# A nanobody against profilin

The target is profilin from Sauria: MAGWQSYVDNLMCDGCCQEAAIVGYCDAKYVWAATAGGIFQSITPVEIDMIVGKDREGFFTNGLTLGAKKCSVIRDSLYVDGDCTMDIRTKSQGGEPTYNVAVGRAGRVLVFVMGKEGVHGGGLNKKAYSMAKYLRDSGF

The starting nanobody, numbered sequentially along its chain: QVQLVESGGGLVRTGGSLRLSCAASGSDSSIIGAKWYRQAPGLQREWIATILPEGYKKYASSVEGRFTGSRENEETVYLYLNNLEPEDTAVYYCEVMLVRRLDPYWGQGTQVTVSS

This is the structural model for those sequences.
């Protein structure tokens, strides 16, 4: 069945990401598809609300979580026309590496990508942006 | 290399029907999203249909009720054109997102001509 998992597979296909997800943020506010075994599959409605919420300031001071993983927000343009992206970085816990995360907002869904160790945020941002734009232009 | 081929266009009388086909070949070739556009002479390209997973389909108001998109299998999508009018005369294009390719692909187009 070629469902939303195929879009996750597409985001993963160049080998730069360790995980990706398509997440509903409207009526279907939950993970629609995600890489198995990663943190994105465990994103909760409360975590989605923090991402899409009207308060665009608090997460810079307080951070946020994704699948209970603590993260810092690096840049927020989620509601900026022509951009609709957000850059996030996981926080190190116990000396583990940090990973860059990009979020793209379409009309009904968010696109999440997390890079492998050492993958820079700029390329991830472009990937999230491009898929989100494609889905928005397609009615999602 | 991936090749995207539209077919099924032709000359048809007003009130007639055609089935356009868009087929991907040459790589992973699975289509995960498709859009149809058309371009009439002297006009800009117009979006007319979108086909996405889980049976999602959306149409421009100019064709809704007359045109139907469907996915035959993972490599082929169709656009059924019914009750054709001379104003539907155009080159019809598909744009597809493939599972193993980051950027969408476009076909070369197929001509539809509707005569009085």
């Amino acid at each position: 069945m070629a469902g939303w998992q195929s879009y996750v597979d597409n985001l993963m296909c160049d080998g730069c990401c360790q995980e990706a997800a398509i997440v509903g943020y409207c009526d279907a506010k939950y993970v629609w598809a995600a890489t198995a075994g990663g943190i994105f599959q465990s994103i909760t409605p409360v975590e989605i609300d923090m991402i899409v919420g009207k308060d665009r300031e608090g997460f810079f001071t307080n951070g946020l979580t994704l699948g209970a993983k603590k993260c810092s927000v690096i840049r927020d343009s989620l509601y900026v026309d022509g951009d609709c992206t957000m850059d996030i970085r996981t926080k190190s816990q116990g000396g583990e590496p940090t990973y860059n995360v990009a979020v793209g907002r379409a009309g009904r869904v968010l696109v999440f990508v997390m890079g492998k160790e050492g993958v820079h945020g700029g390329g991830l941002n472009k990937k999230a942006y491009s898929m989100a734009k494609y889905l928005r232009d397609s009615g999602f | 290399q991936v090749q995207l081929v539209e077919s099924g266009g032709g000359l048809v009388r007003t009130g007639g029907s055609l089935r356009l086909s868009c087929a991907a070949s040459g790589s992973d070739s699975s289509i995960i999203g498709a859009k149809w556009y058309r371009q009439a002479p002297g006009l800009q390209r117009e979006w007319i249909a979108t086909i996405l997973p889980e049976g999602y389909k959306k149409y421009a108001s100019s064709v809704e009720g007359r045109f139907t998109g469907s996915r035959e299998n993972e490599e082929t999508v169709y656009l059924y054109l019914n009750n054709l009018e001379p104003e539907d005369t155009a080159v019809y294009y598909c744009e597809v997102m493939l599972v193993r390719r980051l950027d969408p692909y476009w076909g070369q187009g197929t001509q539809v001509t509707v005569s009085s």

All structures here are modeled, and every effect on binding is a prediction rather than a measurement.

## CDR2 and the two ends of the target chain

With glutamate 54 to aspartate in CDR2 and arginine 100 to aspartate in CDR3, predicted binding comes out weaker than for the starting design. Binder Glu54 only grazes target Met1, Gly3 and Trp4, whereas the shorter Asp54 hydrogen-bonds to Trp4. Position 100 stays marginal, near target Cys13. Elsewhere, binder Met97 gains target Met131, while binder Leu52 loses target Ser138. These mixed changes do not clearly explain the result, and the starting sequence remains the working design.

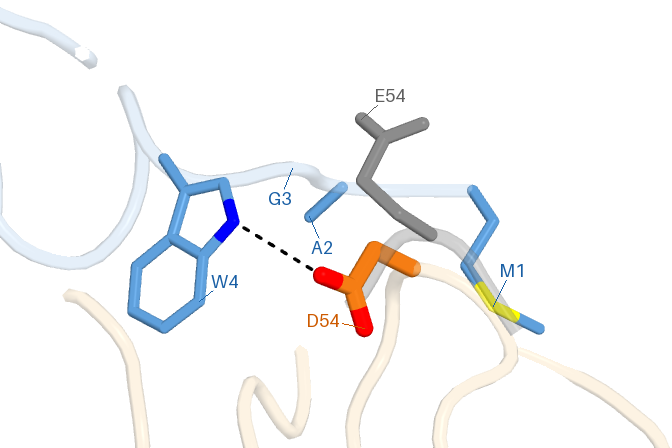
Glutamate 54 to aspartate beside target Met1, Gly3 and Trp4, with the old side chain gray, the new one orange and target residues blue. Here and below, any dashes link polar atoms that lie close in one sampled model; the discussion ignores those that don't recur across predictions.

Swap in tyrosine 56 to phenylalanine, lysine 58 to arginine and arginine 100 to aspartate, and the nanobody ends up a stronger predicted binder. Phe56 still rests on target Phe140, so that contact needs no hydroxyl. Arg58 lies against target Gly139, which the lysine hardly reached, and Asp100 remains peripheral. The broad arginine head may supply the gain, though it is not tested alone. All three replacements enter the working design.

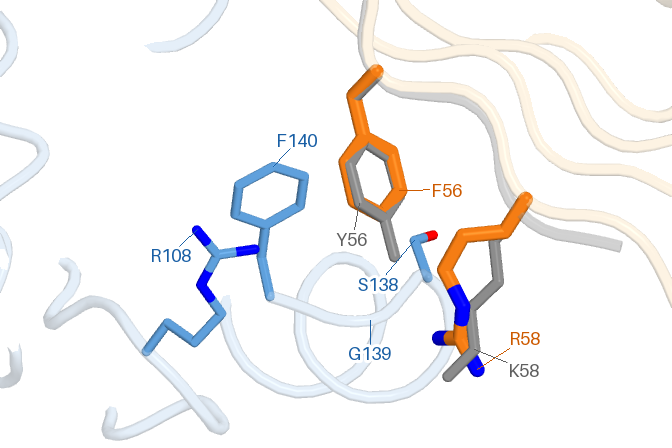
Tyrosine 56 to phenylalanine and lysine 58 to arginine, near target Ser138, Gly139 and Phe140.

## CDR3, its neighbors and the target's terminal helices

The variant with valine 99 to alanine, aspartate 100 to arginine and proline 104 to phenylalanine is predicted to be a far weaker binder than the working design. It has no reliable modeled placement, so only the old contacts offer clues. Binder Val99 sits on target Ser6, and binder Pro104 on target Tyr134. Trimming the first and exchanging the rigid second for a large ring could unsettle CDR3 against both helices.

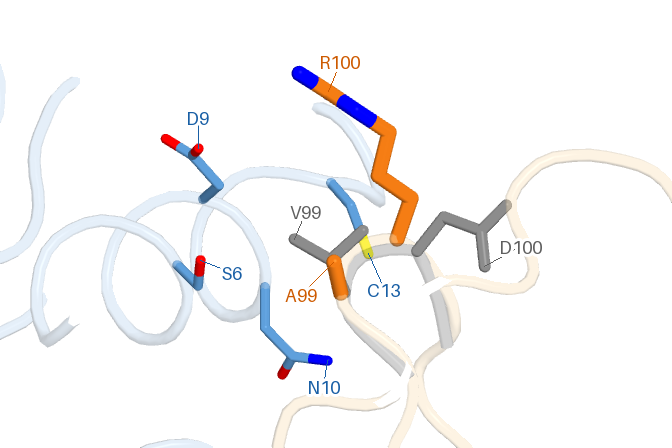
Valine 99 to alanine and aspartate 100 to arginine, near target Ser6, Asn10 and Cys13.

With isoleucine 31 to serine, leucine 52 to phenylalanine and leucine 102 to phenylalanine, computed binding comes out much weaker. Position 31 makes no lasting contact either way. Phe52 keeps target Phe140 but trades Ser138 for Tyr7, and Phe102 leaves target Cys13 and Asp14 for Lys127 and Ser130. Binder Trp47 now meets target Ser138, and binder Arg58 approaches the similarly charged target Arg108. The larger rings may force a poorer fit.

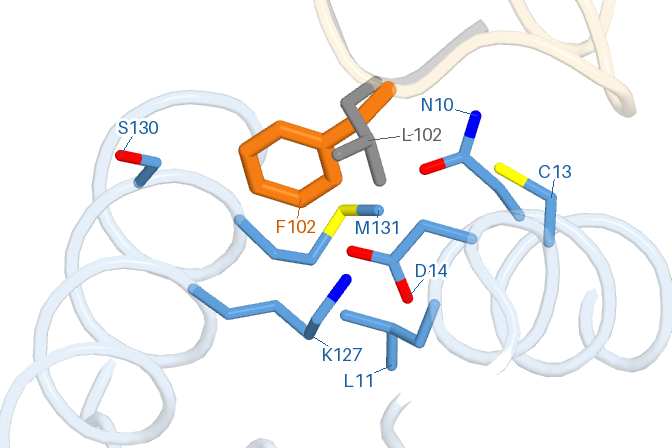
Leucine 102 to phenylalanine among target Cys13, Asp14, Lys127 and Ser130.

Swap in lysine 35 to serine and methionine 97 to tyrosine, and the nanobody ends up a far weaker binder in the model, with no dependable complex. In the working design, Lys35 lies along target Tyr134 and hydrogen-bonds to Ser138, while binder Met97 contacts target Met131 and Tyr134. Serine probably lacks the reach of lysine, and a tyrosine ring may crowd the same helix.

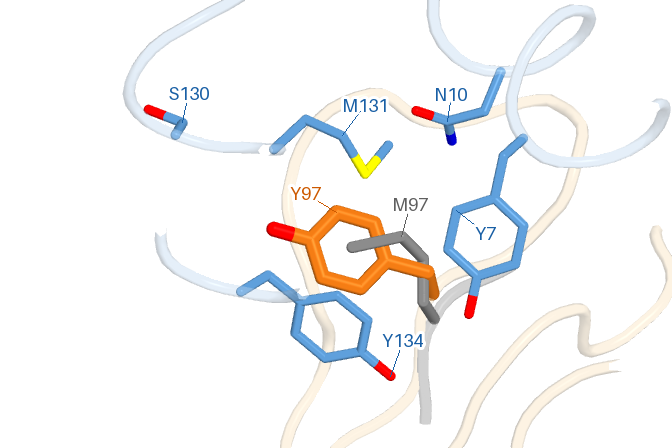
Methionine 97 to tyrosine near target Tyr7, Met131 and Tyr134.

The variant carrying leucine 52 to phenylalanine, arginine 58 to tyrosine and aspartate 100 to alanine is expected to bind far more weakly than the working design. Binder Leu52 and Arg58 normally cover the target's last residues, Ser138 through Phe140. Added aromatic rings may fit badly there, but the variant's position is too uncertain to show this.

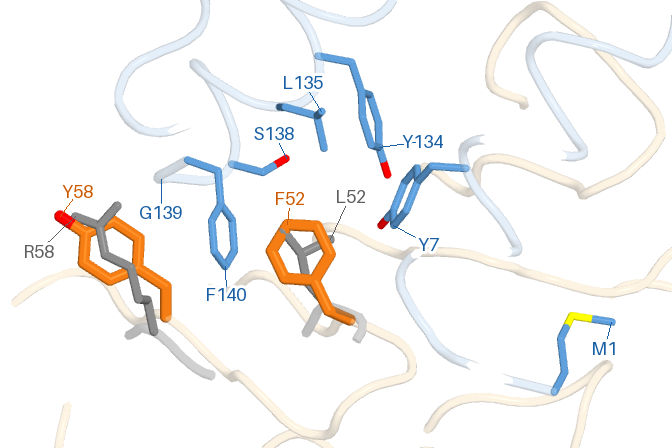
Leucine 52 to phenylalanine and arginine 58 to tyrosine, around target Ser138, Gly139 and Phe140.

With threonine 50 to leucine and valine 99 to asparagine, modeled binding comes out far weaker. Leu50 keeps the CDR2 contact with target Ser138, and binder Met97 picks up target Tyr7. Asn99, however, gives up target Ser6 and only brushes Asp9, Asn10 and Cys13. Exchanging nonpolar packing for an amide with no hydrogen bond to the target is a plausible cost, although the bulkier Leu50 may also contribute.

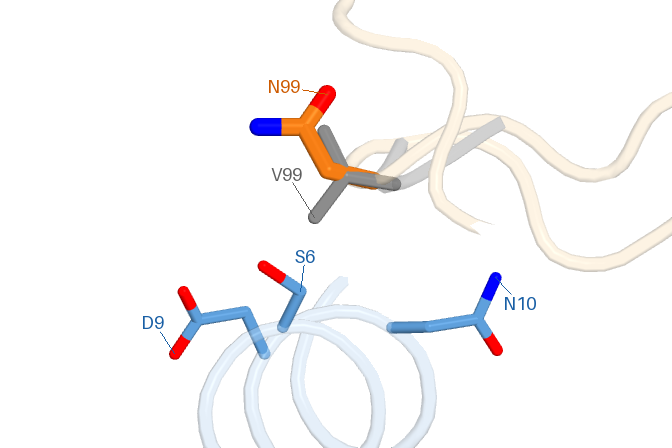
Valine 99 to asparagine beside target Ser6, Asp9 and Asn10.

## CDR1 and the surface around target Tyr7 and Tyr134

Swap in isoleucine 32 to leucine and isoleucine 51 to valine, and predicted binding ends up much weaker, without a trustworthy docked arrangement. Binder Ile32 nestles against target Ser6, Tyr7 and Asn10, and its backbone hydrogen-bonds to Tyr7. Binder Ile51 has no steady contact. Leucine is the same size as isoleucine but branches differently, so exact shape may matter at 32, though Val51 could act through the nanobody's own fold.

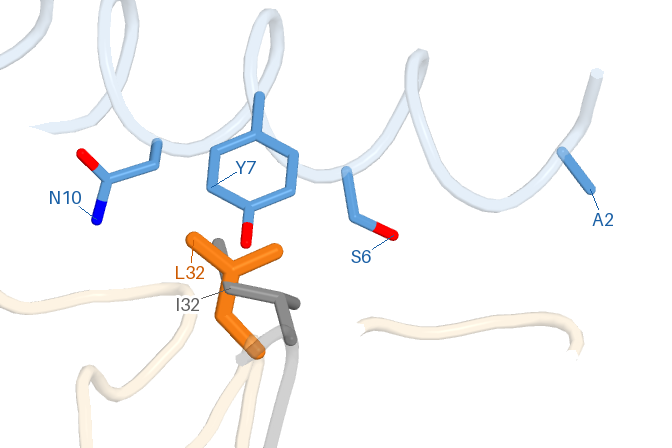
Isoleucine 32 to leucine near target Ser6, Tyr7 and Asn10.

The variant with isoleucine 32 to glutamate and valine 99 to isoleucine is a far weaker predicted binder than the working design. Both original side chains rest on target Ser6. The new contacts cannot be read with confidence, but burying a carboxylate in place of a hydrocarbon is generally costly, and Ile99 adds bulk nearby.

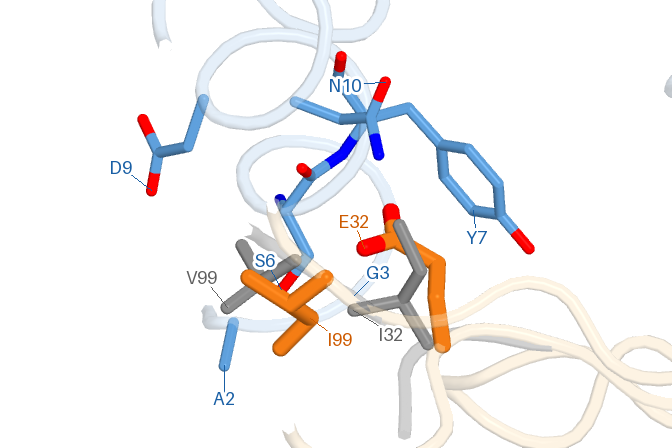
Isoleucine 32 to glutamate and valine 99 to isoleucine, beside target Ser6, Tyr7 and Asn10.

With lysine 35 to valine, leucine 52 to phenylalanine and proline 104 to tyrosine, computed binding comes out far weaker, and no convincing complex emerges. The original residues together cover target Tyr134, Ser138 and Phe140. Valine cannot supply the lysine's hydrogen bond to Ser138, and the new rings may overfill the neighboring space.

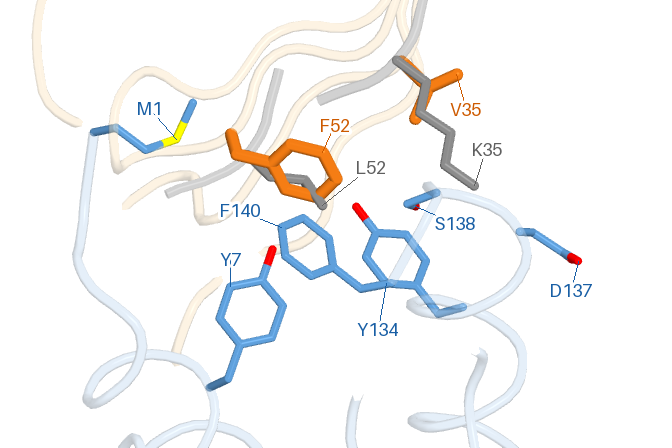
Leucine 52 to phenylalanine and lysine 35 to valine, laid onto the working design's pose near target Tyr134, Ser138 and Phe140.

Swap in isoleucine 31 to arginine, isoleucine 32 to valine and leucine 102 to valine, and the nanobody is expected to end up a much weaker binder. Its placement is unresolved. The shorter valines may withdraw packing from target Ser6, Tyr7 and Asn10 at position 32, and from Cys13 and Asp14 at position 102. Binder Ile31 has no stable contact to lose.

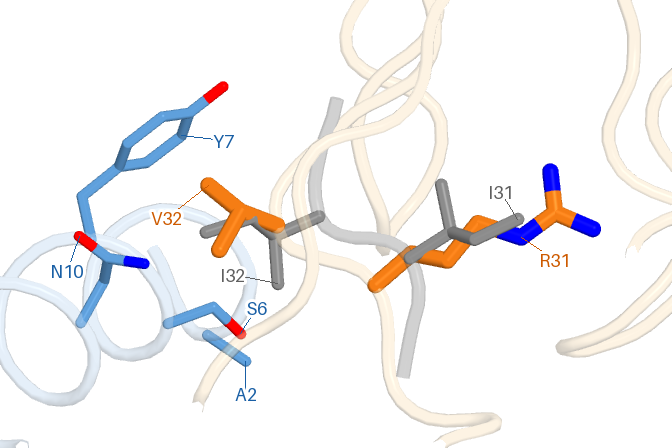
Isoleucine 32 to valine and isoleucine 31 to arginine, near target Ser6, Tyr7 and Asn10.

The variant with glycine 33 to serine and arginine 58 to lysine is modeled as a weaker binder than the working design. Ser33 hydrogen-bonds to target Tyr7 and Tyr134, which the glycine only skims. Yet binder Ile32 loses its backbone bond to target Tyr7, binder Val99 leaves target Ser6, and Lys58 lets go of target Gly139. The new bonds apparently do not repay these losses.

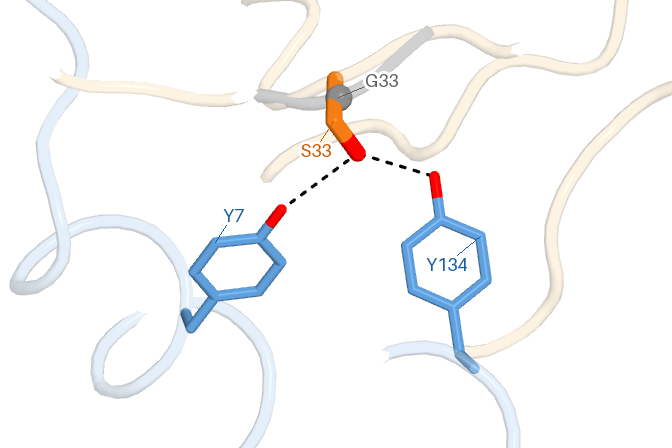
Glycine 33 to serine with target Tyr7 and Tyr134.

## CDR2 and the adjoining helix contacts

With proline 53 to valine and leucine 102 to glutamine, predicted binding comes out stronger than for the working design. Val53 keeps target Gly3 and Tyr7 but drops the proline's contact with Trp4. In CDR3, Gln102 releases target Cys13, stays against Asp14 and adds a hydrogen bond to it. An amide plausibly suits that acidic side chain better than leucine does, though the valine may share the credit. Both replacements are carried forward.

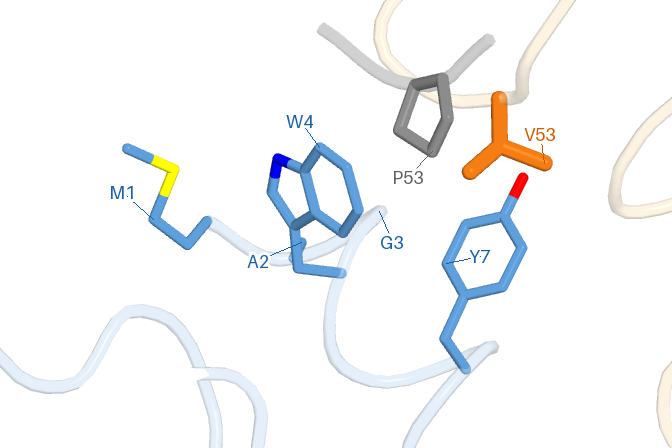
Proline 53 to valine beside target Gly3, Trp4 and Tyr7.

Swap in threonine 50 to histidine and arginine 58 to glutamine, and computed binding ends up far weaker, with no well-defined pose. Binder Thr50 sits directly on target Ser138, while Arg58 at this stage only skirts Ser138 and Gly139. A histidine ring may be too large for the threonine's site, consistent with the earlier leucine variant, although neither isolates position 50.

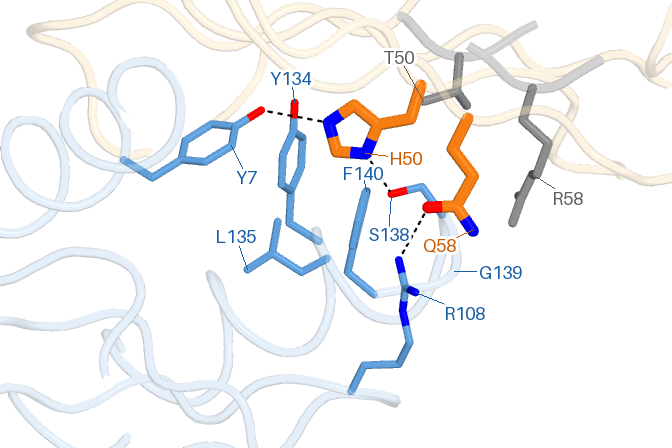
Threonine 50 to histidine and arginine 58 to glutamine, near target Tyr134, Ser138 and Gly139.

The variant with isoleucine 32 to threonine, lysine 35 to glutamine and aspartate 100 to valine is predicted to be a much weaker binder. It cannot be placed reliably. Threonine offers less nonpolar surface to target Ser6, Tyr7 and Asn10, and glutamine removes the charged group that bonds to target Ser138. CDR1 may thus loosen on both helices at once, whereas position 100 has little contact at stake.

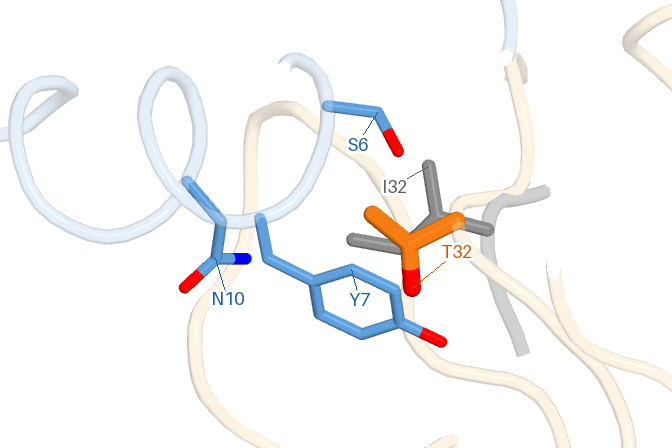
Isoleucine 32 to threonine next to target Ser6, Tyr7 and Asn10.

With lysine 35 to isoleucine and phenylalanine 56 to tyrosine, modeled binding comes out far weaker. Ile35 touches target Tyr134, Asp137 and Ser138, Tyr56 stays on target Phe140, and binder Gly33 gains a backbone hydrogen bond to target Tyr134. What disappears is the lysine's hydrogen bond to Ser138, suggesting that extra packing is a poor substitute for its polar tip.

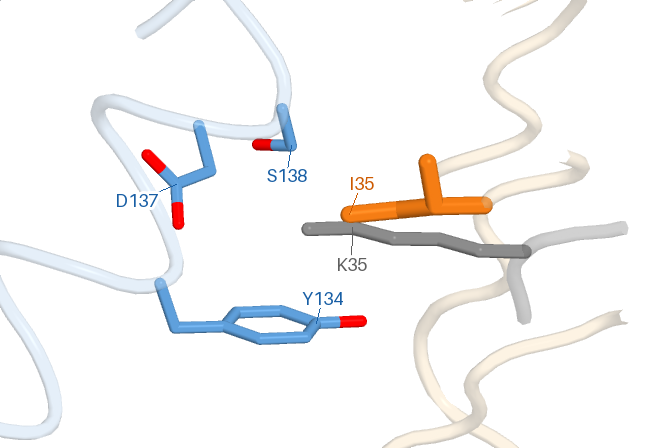
Lysine 35 to isoleucine beside target Tyr134, Asp137 and Ser138.

Swap in glutamate 54 to aspartate and methionine 97 to leucine, and the nanobody ends up a stronger predicted binder. Asp54 exchanges the glutamate's bonds to the backbone of target Gly3 and Trp4 for a backbone-to-backbone bond with Ala2, and binder Val53 now reaches target Trp4. Leu97 contacts target Tyr7 as well as Tyr134, bridging the helices. Since Asp54 also appeared in a variant predicted to be weaker, Leu97 or the changed surroundings may make the difference. Both replacements join the working design.

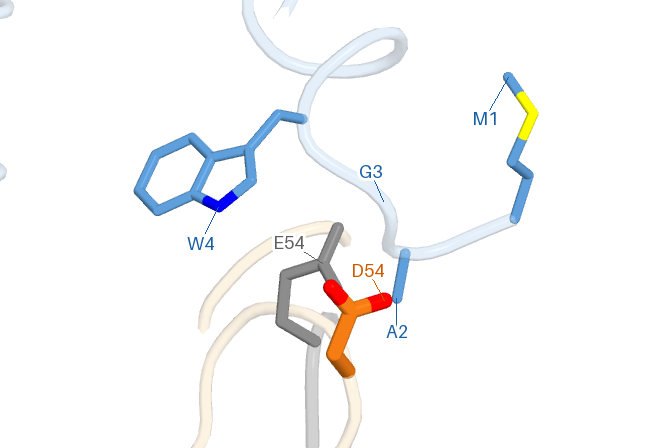
Glutamate 54 to aspartate near target Ala2, Gly3 and Trp4.

The variant with phenylalanine 56 to tyrosine and arginine 58 to lysine is computed to be a weaker binder than the working design. Tyr56 keeps target Phe140 and adds packing on Ser138 and a hydrogen bond to its backbone, but Lys58 loses target Gly139. Binder Leu52, Val53 and Asp54 also part from target Tyr134, Trp4 and Ala2, respectively. The pair seems to loosen CDR2 as a whole, and is not kept.

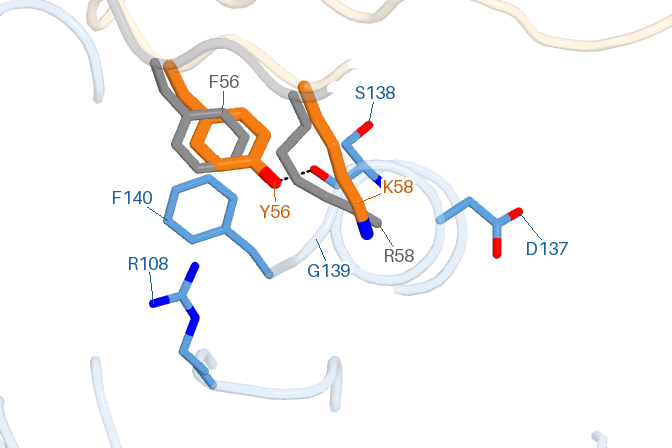
Phenylalanine 56 to tyrosine and arginine 58 to lysine, around target Ser138, Gly139 and Phe140.

## The whole interface

The best design carries proline 53 to valine, glutamate 54 to aspartate, tyrosine 56 to phenylalanine, lysine 58 to arginine, methionine 97 to leucine, arginine 100 to aspartate and leucine 102 to glutamine. It is predicted to bind far more strongly than the start, through a confidently modeled interface.

Its sequence is: QVQLVESGGGLVRTGGSLRLSCAASGSDSSIIGAKWYRQAPGLQREWIATILVDGFKRYASSVEGRFTGSRENEETVYLYLNNLEPEDTAVYYCEVLLVDRQDPYWGQGTQVTVSS

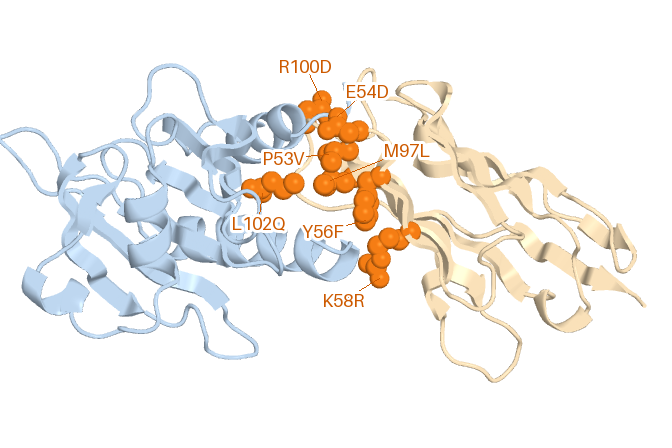
The final complex, with the target pale blue, the binder pale orange and side chains that differ from the start as orange spheres.

The predictions favor a binder that spans both terminal helices of profilin, although every variant combines replacements, so single-position preferences are inferences. On the N-terminal side, they favor compact, branched hydrocarbons: binder Ile32, Val53 and Val99 over target Gly3, Trp4, Ser6, Tyr7 and Asn10. The backbone of binder residues 98, 99 and 101 bonds to target Asn10, and an amide at 102 suits target Asp14. Binder Leu97 links target Tyr7 to Tyr134.

On the C-terminal side, they favor binder Lys35 for its reach and hydrogen bond to target Ser138, a small Thr50 beside it, and Pro104 on target Tyr134. Nonpolar Leu52 and Phe56 cover target Phe140, and arginine at 58 reaches target Gly139 better than lysine. The predictions argue against reshaping Ile32, replacing Lys35, enlarging Thr50, placing aromatic rings at 52, 97, 102 or 104, and adding hydrogen bonds at the expense of several established contacts.